# Side-chain replacements in a nanobody against an Ornithobacterium rhinotracheale sorting domain protein

A surface that mixes nonpolar side chains with lysines poses two chemical problems: a binder must fit closely enough to displace water, and it must accommodate the charges nearby. The site studied here is such a surface, formed by strands and loops of the secretion system C-terminal sorting domain-containing protein from Ornithobacterium rhinotracheale.

Target sequence: MKKYLLVLLLAIAYMHAESFGDFQRSEAVGCQSFENKIDQDRVKLSPNPAVDSFKVYVEDGEEIKGITIYSILGSVVFNKEVSSKSKKSIEINISNLKKGKYLVKVFFADNSSEVKPLIKQ

Starting nanobody (VHH): QVQLAETGGGLVQPGGARTLSCAASESIFQFLLMGWYRQAPGKPRELVAEIFGGGVANYGDSLKGRFTISRDNAANTVNLQMNNLAPEDTALYYCNAIQFEGDGVYRYWGQGTQVTVSS

Predicted starting complex, target first:
């Protein structure tokens, strides 16, 4: 009786640990690395908050290929392709956007991307 | 701290299906955007699918019609249903989440789960 109860309790604890505890420990070790927190400054948006327009300022040596603006609900409200030409800044007109928060996604020539919040006033 | 963990990877026969799950240590509704990226050996990481807090989904260009991203509120996961898998879908699949913080955003990554499609 005691043998089977102990084996059953160990099996339950093991299954629980695999589905939750081991995941947490693995993630804690992996998430301890700053790889899971990306603080990128390859572009800047100014002004922000913005009224009718803002500029995307590109850090030296960076080349962008596109800019997409999403509403917080996920609708694309602006999209611009910038094919292979290097620019220091890109002006974006948002006079048609409603007041609120938006996500600006900037695509780079190296196929990476960066996201920035935009506040429209 | 936010932690993301992927499950559901493994070996799959061509034409098979898989569901990947991304569990978060906090409510998935705290994130503006969650999604799946993949990276095959020697290739850049690419978007597979993403889903906004409001439920709108976007997909990578090469994946149209075969993959579906969804939320599972009861499990607190974001899932990727992959159908009709082919060898070119072999990759390490990463969960990703984006959260506003002040004037910036935080982007979180899981450690990845391998999907291997072999003949």
């Amino acid at each position: 009786m005691k043998k089977y109860l102990l084996v059953l309790l160990l099996a339950i604890a093991y299954m629980h640990a695999e589905s939750f505890g081991d995941f947490q420990r693995s993630e804690a070790v992996g998430c301890q690395s700053f790889e899971n927190k990306i603080d990128q400054d390859r572009v800047k948006l100014s002004p922000n908050p913005a009224v009718d327009s803002f500029k995307v300022y590109v850090e030296d040596g960076e080349e962008i290929k596109g800019i997409t603006i999403y509403s917080i609900l996920g609708s694309v409200v602006f999209n611009k392709e910038v094919s292979s030409k290097s620019k220091k800044s890109i002006e974006i007109n948002i006079s048609n956007l409603k007041k609120g928060k938006y996500l600006v996604k900037v695509f780079f020539a190296d196929n990476s991307s960066e996201v920035k919040p935009l506040i429209k006033q | 701290q936010v932690q993301l963990a992927e499950t559901g990877g493994g070996l799959v026969q061509p034409g098979g299906a898989r569901t990947l799950s991304c569990a978060a240590s906090e409510s998935i509704f705290q994130f503006l955007l969650m999604g799946w990226y993949r990276q095959a050996p020697g290739k850049p990481r690419e978007l597979v699918a993403e889903i906004f807090g409001g439920g709108v989904a976007n997909y990578g260009d090469s994946l149209k019609g075969r993959f579906t991203i969804s939320r599972d509120n009861a499990a607190n996961t974001v899932n990727l249903q992959m159908n009709n898998l082919a060898p070119e879908d072999t990759a390490l699949y990463y969960c990703n989440a984006i959260q506003f913080e002040g004037d910036g955003v935080y982007r979180y990554w899981g450690q990845g789960t391998q999907v291997t499609v072999s003949s």

None of these binders has been made or assayed, so structures and binding effects alike are predictions. Residues are numbered sequentially along each chain, without an antibody numbering scheme, and CDR1 to CDR3 are the binder's variable loops. Each step is made on and compared with the reference, meaning the best design so far. A replacement is carried forward only where stated.

Step 1. L32V shortens a CDR1 leucine that rests against target I72 and L103. The replacement is expected to help, and the variant becomes the reference. Valine keeps both contacts, and binder F100 now reaches target L103 as well. The smaller side chain may let CDR1 and CDR3 settle together around that leucine.

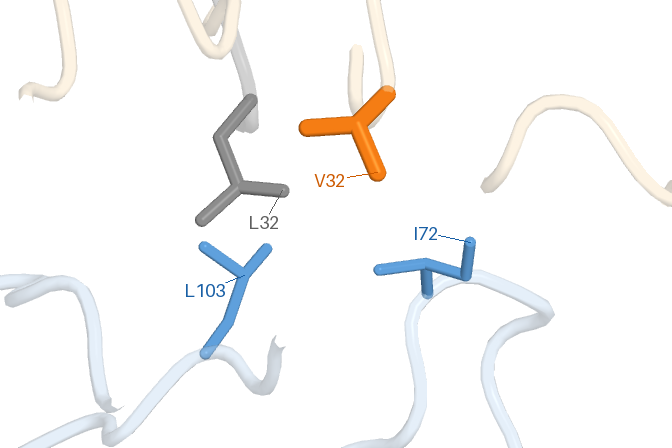
L32V beside target I72 and L103, with the old side chain gray, the new one orange and target residues blue. Only one of the repeated predictions is pictured each time, with dashes for its possible hydrogen bonds; the text goes by what most predictions agree on, which may be fewer bonds.

Step 2. V32G removes the side chain that covers target I72 and L103. This is expected to hurt, and no reliable binding geometry emerges. Glycine probably leaves a gap over the nonpolar pair and may also loosen CDR1.

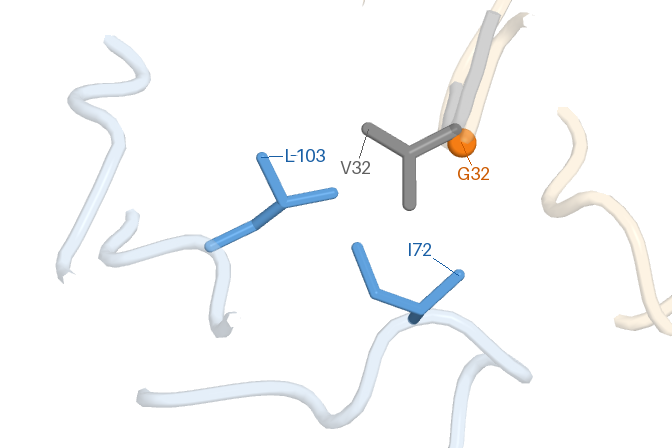
V32G with target I72 and L103.

Step 3. In CDR2, V56G replaces a valine that lies against target G74. The change is expected to hurt binding. The binder shifts, the new glycine only grazes target L73, and binder F52 gains contact with target L103. Because the target's glycine leaves its backbone exposed, a close fit there probably depends on a side chain from the binder.

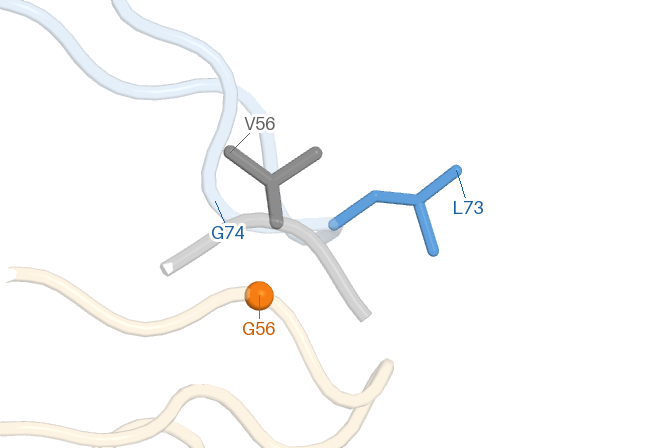
V56G with target L73 and G74.

Step 4. F100I exchanges a CDR3 ring that spans target K101, L103 and P117 for a branched aliphatic group. Isoleucine is expected to hurt. It retains only K101 in an altered pose, although binder L33 picks up target L103. Nonpolar character alone seems insufficient without the breadth of the ring.

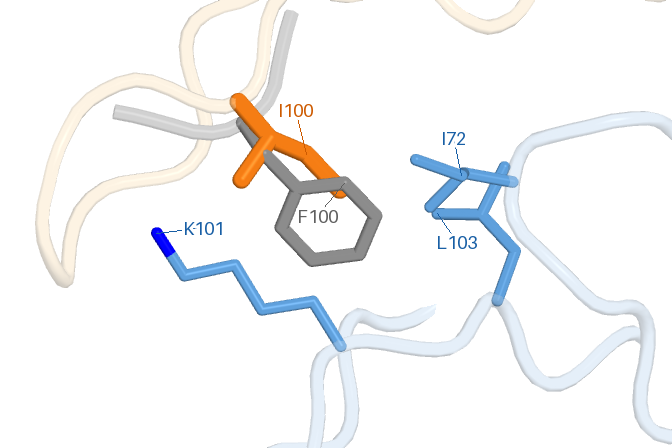
F100I near target I72, K101 and L103, with the old binder superimposed on the new pose.

Step 5. R107G deletes a CDR3 side chain that only brushes target K37, E114 and V115. Little change in binding is expected. The binder moves, leaving glycine in marginal contact with target N36 and I38 and bringing binder F100 against target I72. The arginine apparently contributes little in this reference.

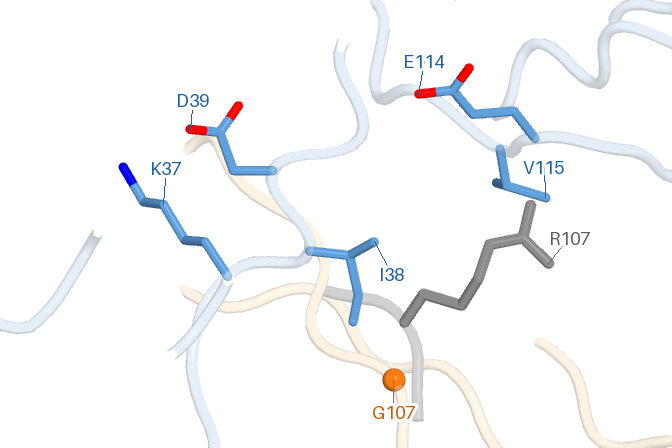
R107G with target K37, I38, D39, E114 and V115.

Step 6. V32Y enlarges the residue on target I72 and L103, while F100A trims the ring on target K101, L103 and P117. Together they are expected to hurt severely, and the binder cannot be placed with confidence. Tyrosine may crowd one spot while alanine empties the next, but their effects cannot be separated.

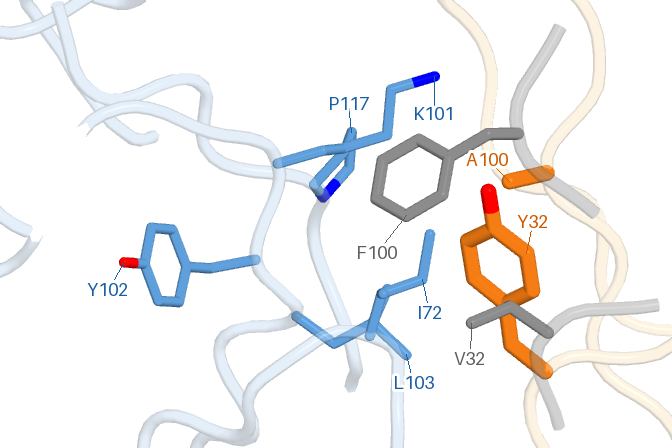
V32Y and F100A with target I72, K101, Y102, L103 and P117.

Step 7. F52Y adds a hydroxyl to the CDR2 ring that sits against target Y70, L73 and G74. The addition is expected to hurt greatly. There is no dependable pose to inspect, but the hydroxyl may collide with the target or become buried without a hydrogen-bond partner.

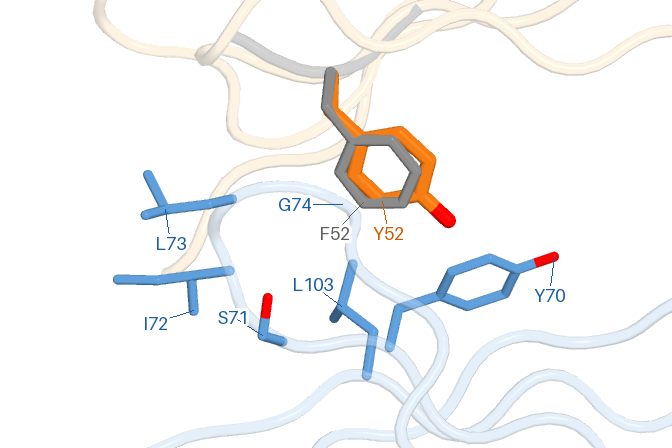
F52Y superimposed on the earlier design's pose, near target Y70 through G74 and L103.

Step 8. V105L lengthens a CDR3 valine whose packing partner is target P117. Leucine is expected to help substantially and enters the reference. In a shifted pose it touches target L103, V115, K116 and P117, while binder I98 loses target V115. The extra reach probably shields more of the nonpolar strand surface from water.

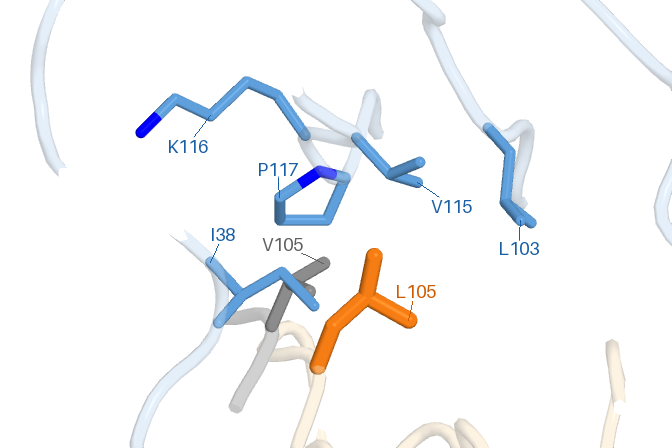
V105L with target I38, L103, V115, K116 and P117.

Step 9. G104I puts a branched side chain on a CDR3 glycine that skims target P117. It is expected neither to help nor to hurt. The pose changes, and isoleucine finds no lasting target contact, which suggests that its added nonpolar surface goes unused.

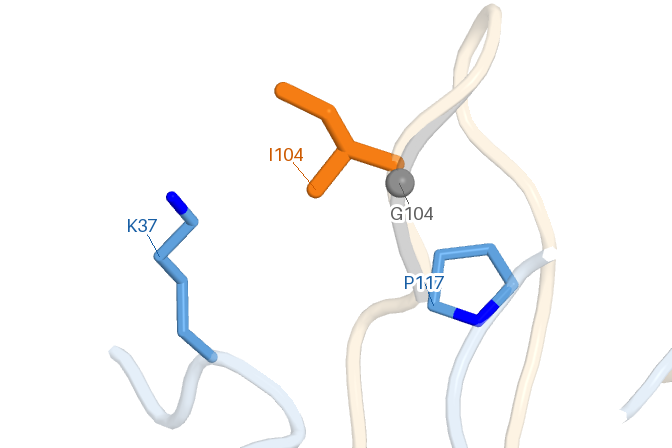
G104I with target K37 and P117.

Step 10. E50D shortens the CDR2 glutamate that forms a salt bridge with target K105, and L105K puts a charge at the binder position covering target L103, V115, K116 and P117. The pair is expected to hurt badly and yields no credible pose. Aspartate may fall short of its partner, and the new lysine may be costly to bury. This step does not isolate either effect.

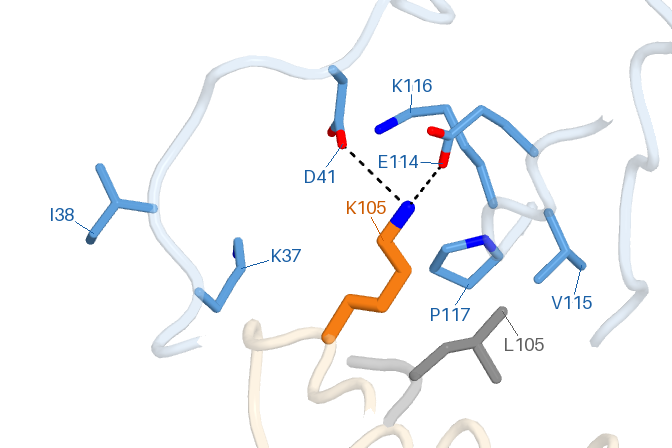
L105K with target K37, I38, D41 and E114 through P117.

Step 11. G54S replaces a CDR2 glycine that lightly touches target L73, and R107Q replaces an arginine that now forms a salt bridge with target D39. The combination is expected to help, so both are carried forward. Serine lies against target L73 and hydrogen-bonds to its backbone, while glutamine gives up the bridge and only grazes target V115. As the binder shifts, its framework Y37 gains a hydrogen bond to target K105, its P44 meets target D110, and its N58 meets target Y70. These gains plausibly outweigh the lost bridge, though neither replacement can be credited alone.

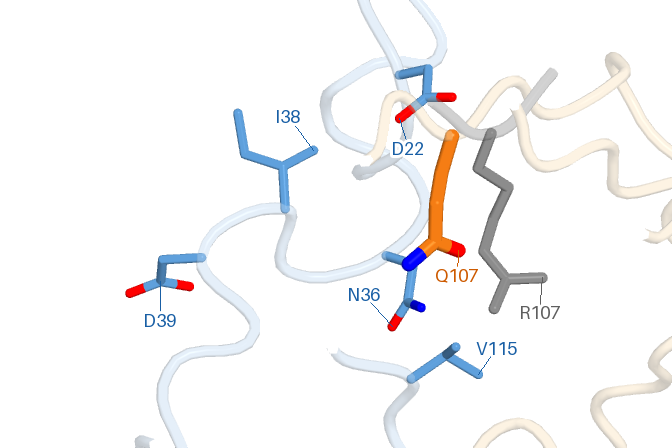
R107Q with target D22, N36, I38, D39 and V115.

Step 12. L105K, this time alone, replaces the leucine lying across target L103, V115, K116 and P117. Lysine is expected to hurt. It leaves that patch for faint contact with target K37 and I38. The displaced binder loses the hydrogen bonds from its Y37 to target K105 and from its G102 backbone to target K101, and its N58 leaves target Y70. A charged group probably cannot substitute for leucine on this largely nonpolar surface.

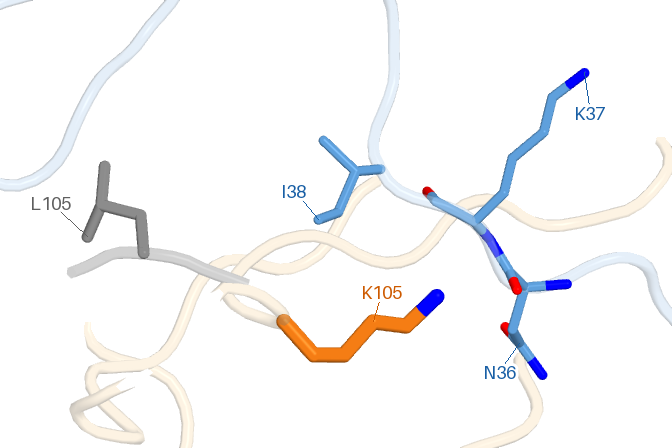
L105K near target N36, K37 and I38, with the old binder superimposed on the new pose.

Step 13. Y108R changes a CDR3 tyrosine that has no persistent contact with the target. Predicted binding stays about the same. Although the pose moves, arginine also finds no steady partner, consistent with a position outside the interface.

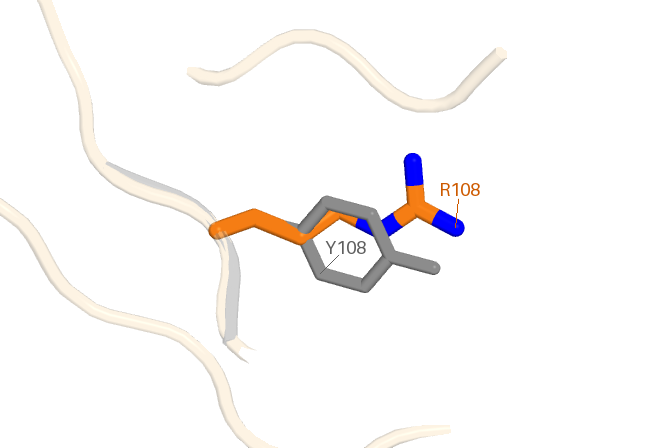
Y108R with the old binder superimposed on the new pose and no target residue near enough to draw.

Step 14. F52L removes the ring that now contacts target Y70, L73, G74 and L103. This replacement is expected to hurt. Leucine touches target Y70, G74 and S75, and the shifted binder brings its L33 and E50 onto Y70, the latter with a hydrogen bond. However, binder V32 and L33 lose target L103, and binder S54 loses its bond to the target backbone. Given the result with tyrosine as well, the site seems to suit a flat ring with no polar tip.

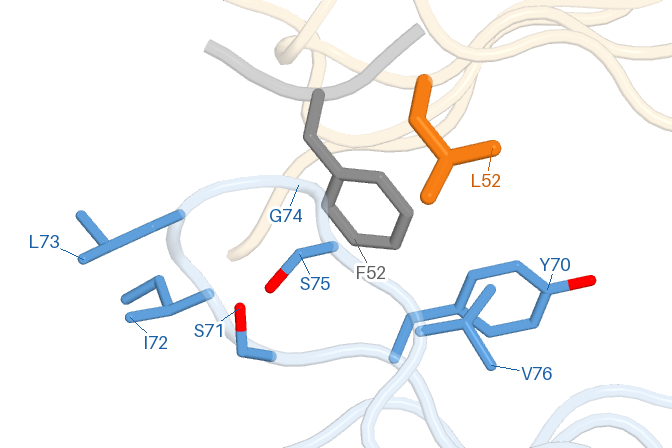
F52L with target Y70 through V76.

Step 15. G104N alters the glycine at the edge of target P117, and L105F puts a ring in place of the leucine on target L103, V115, K116 and P117. No clear gain or loss is expected. Asparagine has no stable contact, and phenylalanine keeps V115 and P117. In the new pose, binder V32 leaves target I72 and L103, and binder Y37 loses its hydrogen bond. The contacts do not explain why these losses are tolerated.

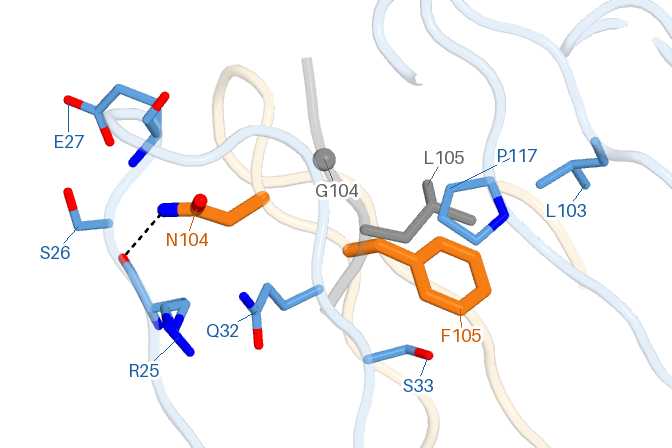
G104N and L105F with target R25, S26, E27, Q32, S33, L103 and P117.

Step 16. D103M swaps a CDR3 aspartate resting on target I119 for a flexible nonpolar residue. The expected effect is neutral. With some movement of the binder, methionine keeps I119 and adds target P49. This extra contact may be too exposed to matter.

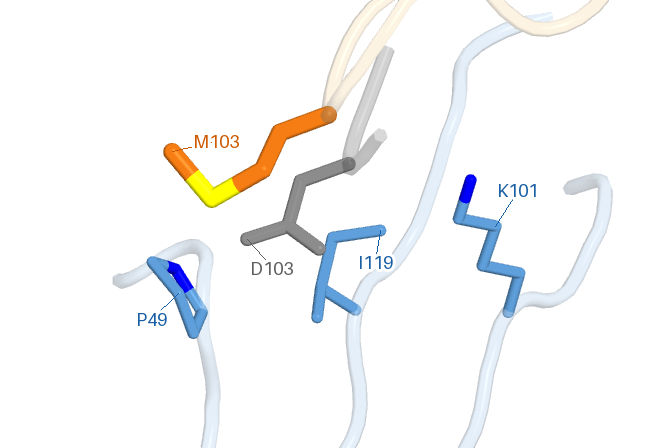
D103M with target P49, K101 and I119.

Step 17. G104V returns to the glycine that skims target P117. Binding is expected to remain much as it is. Valine makes no sustained contact, though a shift brings binder F100 onto target I72. Like isoleucine and asparagine here, it probably points away from the target.

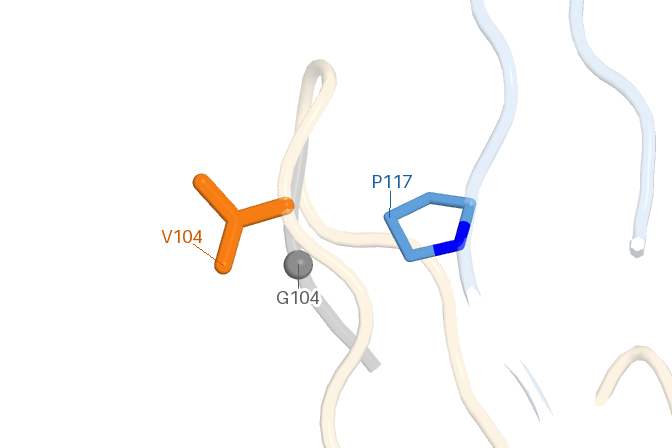
G104V with target P117.

Step 18. I98V shortens a CDR3 residue that again touches target V115 in the current reference, and L105A cuts back the leucine on target L103, V115, K116 and P117. These replacements are expected to hurt considerably. Valine contacts L103 and V115, while alanine keeps only V115 and K116. The binder repositions, and its V32 and L33 lose target L103, despite gains that include a hydrogen bond from its E50 to target Y70. Reduced coverage at binder position 105 would fit step 8, but I98V may also contribute.

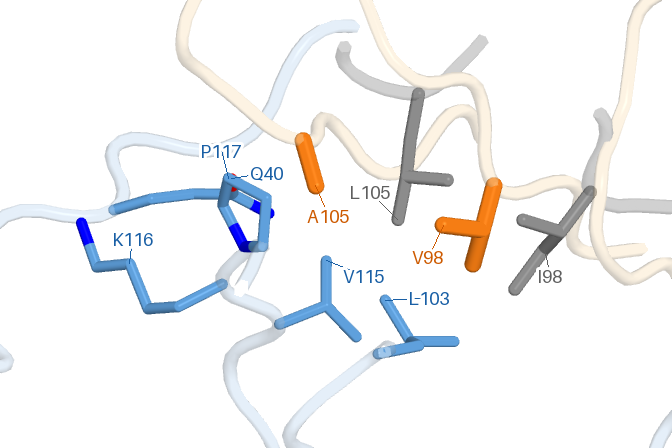
I98V and L105A with target Q40, L103, V115, K116 and P117.

Step 19. I98Y introduces an aromatic ring where isoleucine meets target V115. It is expected to make little difference. Tyrosine keeps that contact in an adjusted pose, while binder L105 loses target K116. The position appears to have room for a larger residue without benefiting from one.

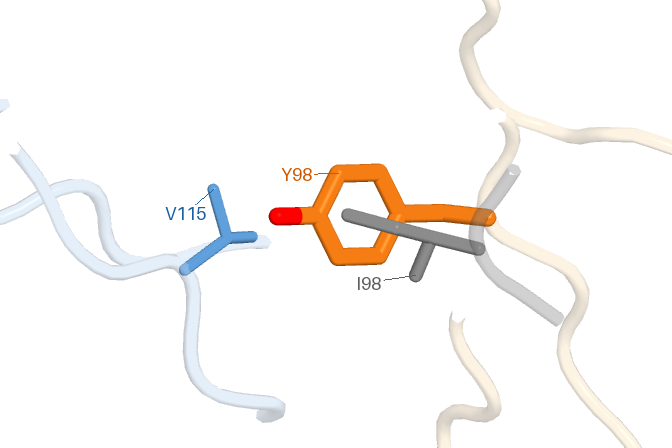
I98Y with target V115.

The best design is the reference established in step 11, which carries L32V, G54S, V105L and R107Q. It is predicted to bind far better than the starting nanobody, and its interface is modelled with confidence.

Final sequence: QVQLAETGGGLVQPGGARTLSCAASESIFQFVLMGWYRQAPGKPRELVAEIFGSGVANYGDSLKGRFTISRDNAANTVNLQMNNLAPEDTALYYCNAIQFEGDGLYQYWGQGTQVTVSS

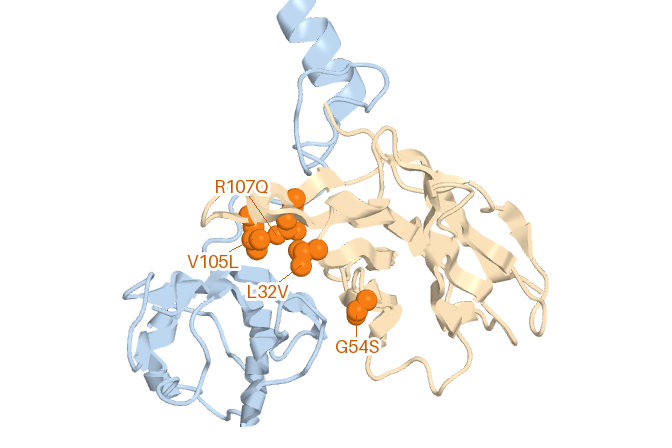
The whole final complex, with the target pale blue, the binder pale orange and side chains that differ from the start as orange spheres.

The predictions favor a binder that surrounds target L103 with nonpolar side chains of the right size from all three CDRs. At binder position 32, valine is preferred to leucine or glycine against target I72 and L103. Phenylalanine is favored at position 52, beside target Y70, L73 and G74, and at position 100, across target K101 and P117. Position 105 suits leucine, which reaches from target L103 to V115 and P117, although phenylalanine is tolerated alongside G104N. Binder V56 extends the packing over target G74.

Polar contacts border this core in the favored design. Binder E50 and Y37 engage target K105, binder S54 bonds to the backbone of target L73, and the backbone of binder G102 bonds to target K101, though no step isolates the value of these bonds. The single replacements tried at binder positions 98, 103, 104, 107 and 108 change predicted binding little. The predictions argue against glycine at binder position 32 or 56, tyrosine or leucine at 52, loss of the ring at 100, and lysine or a short side chain at 105.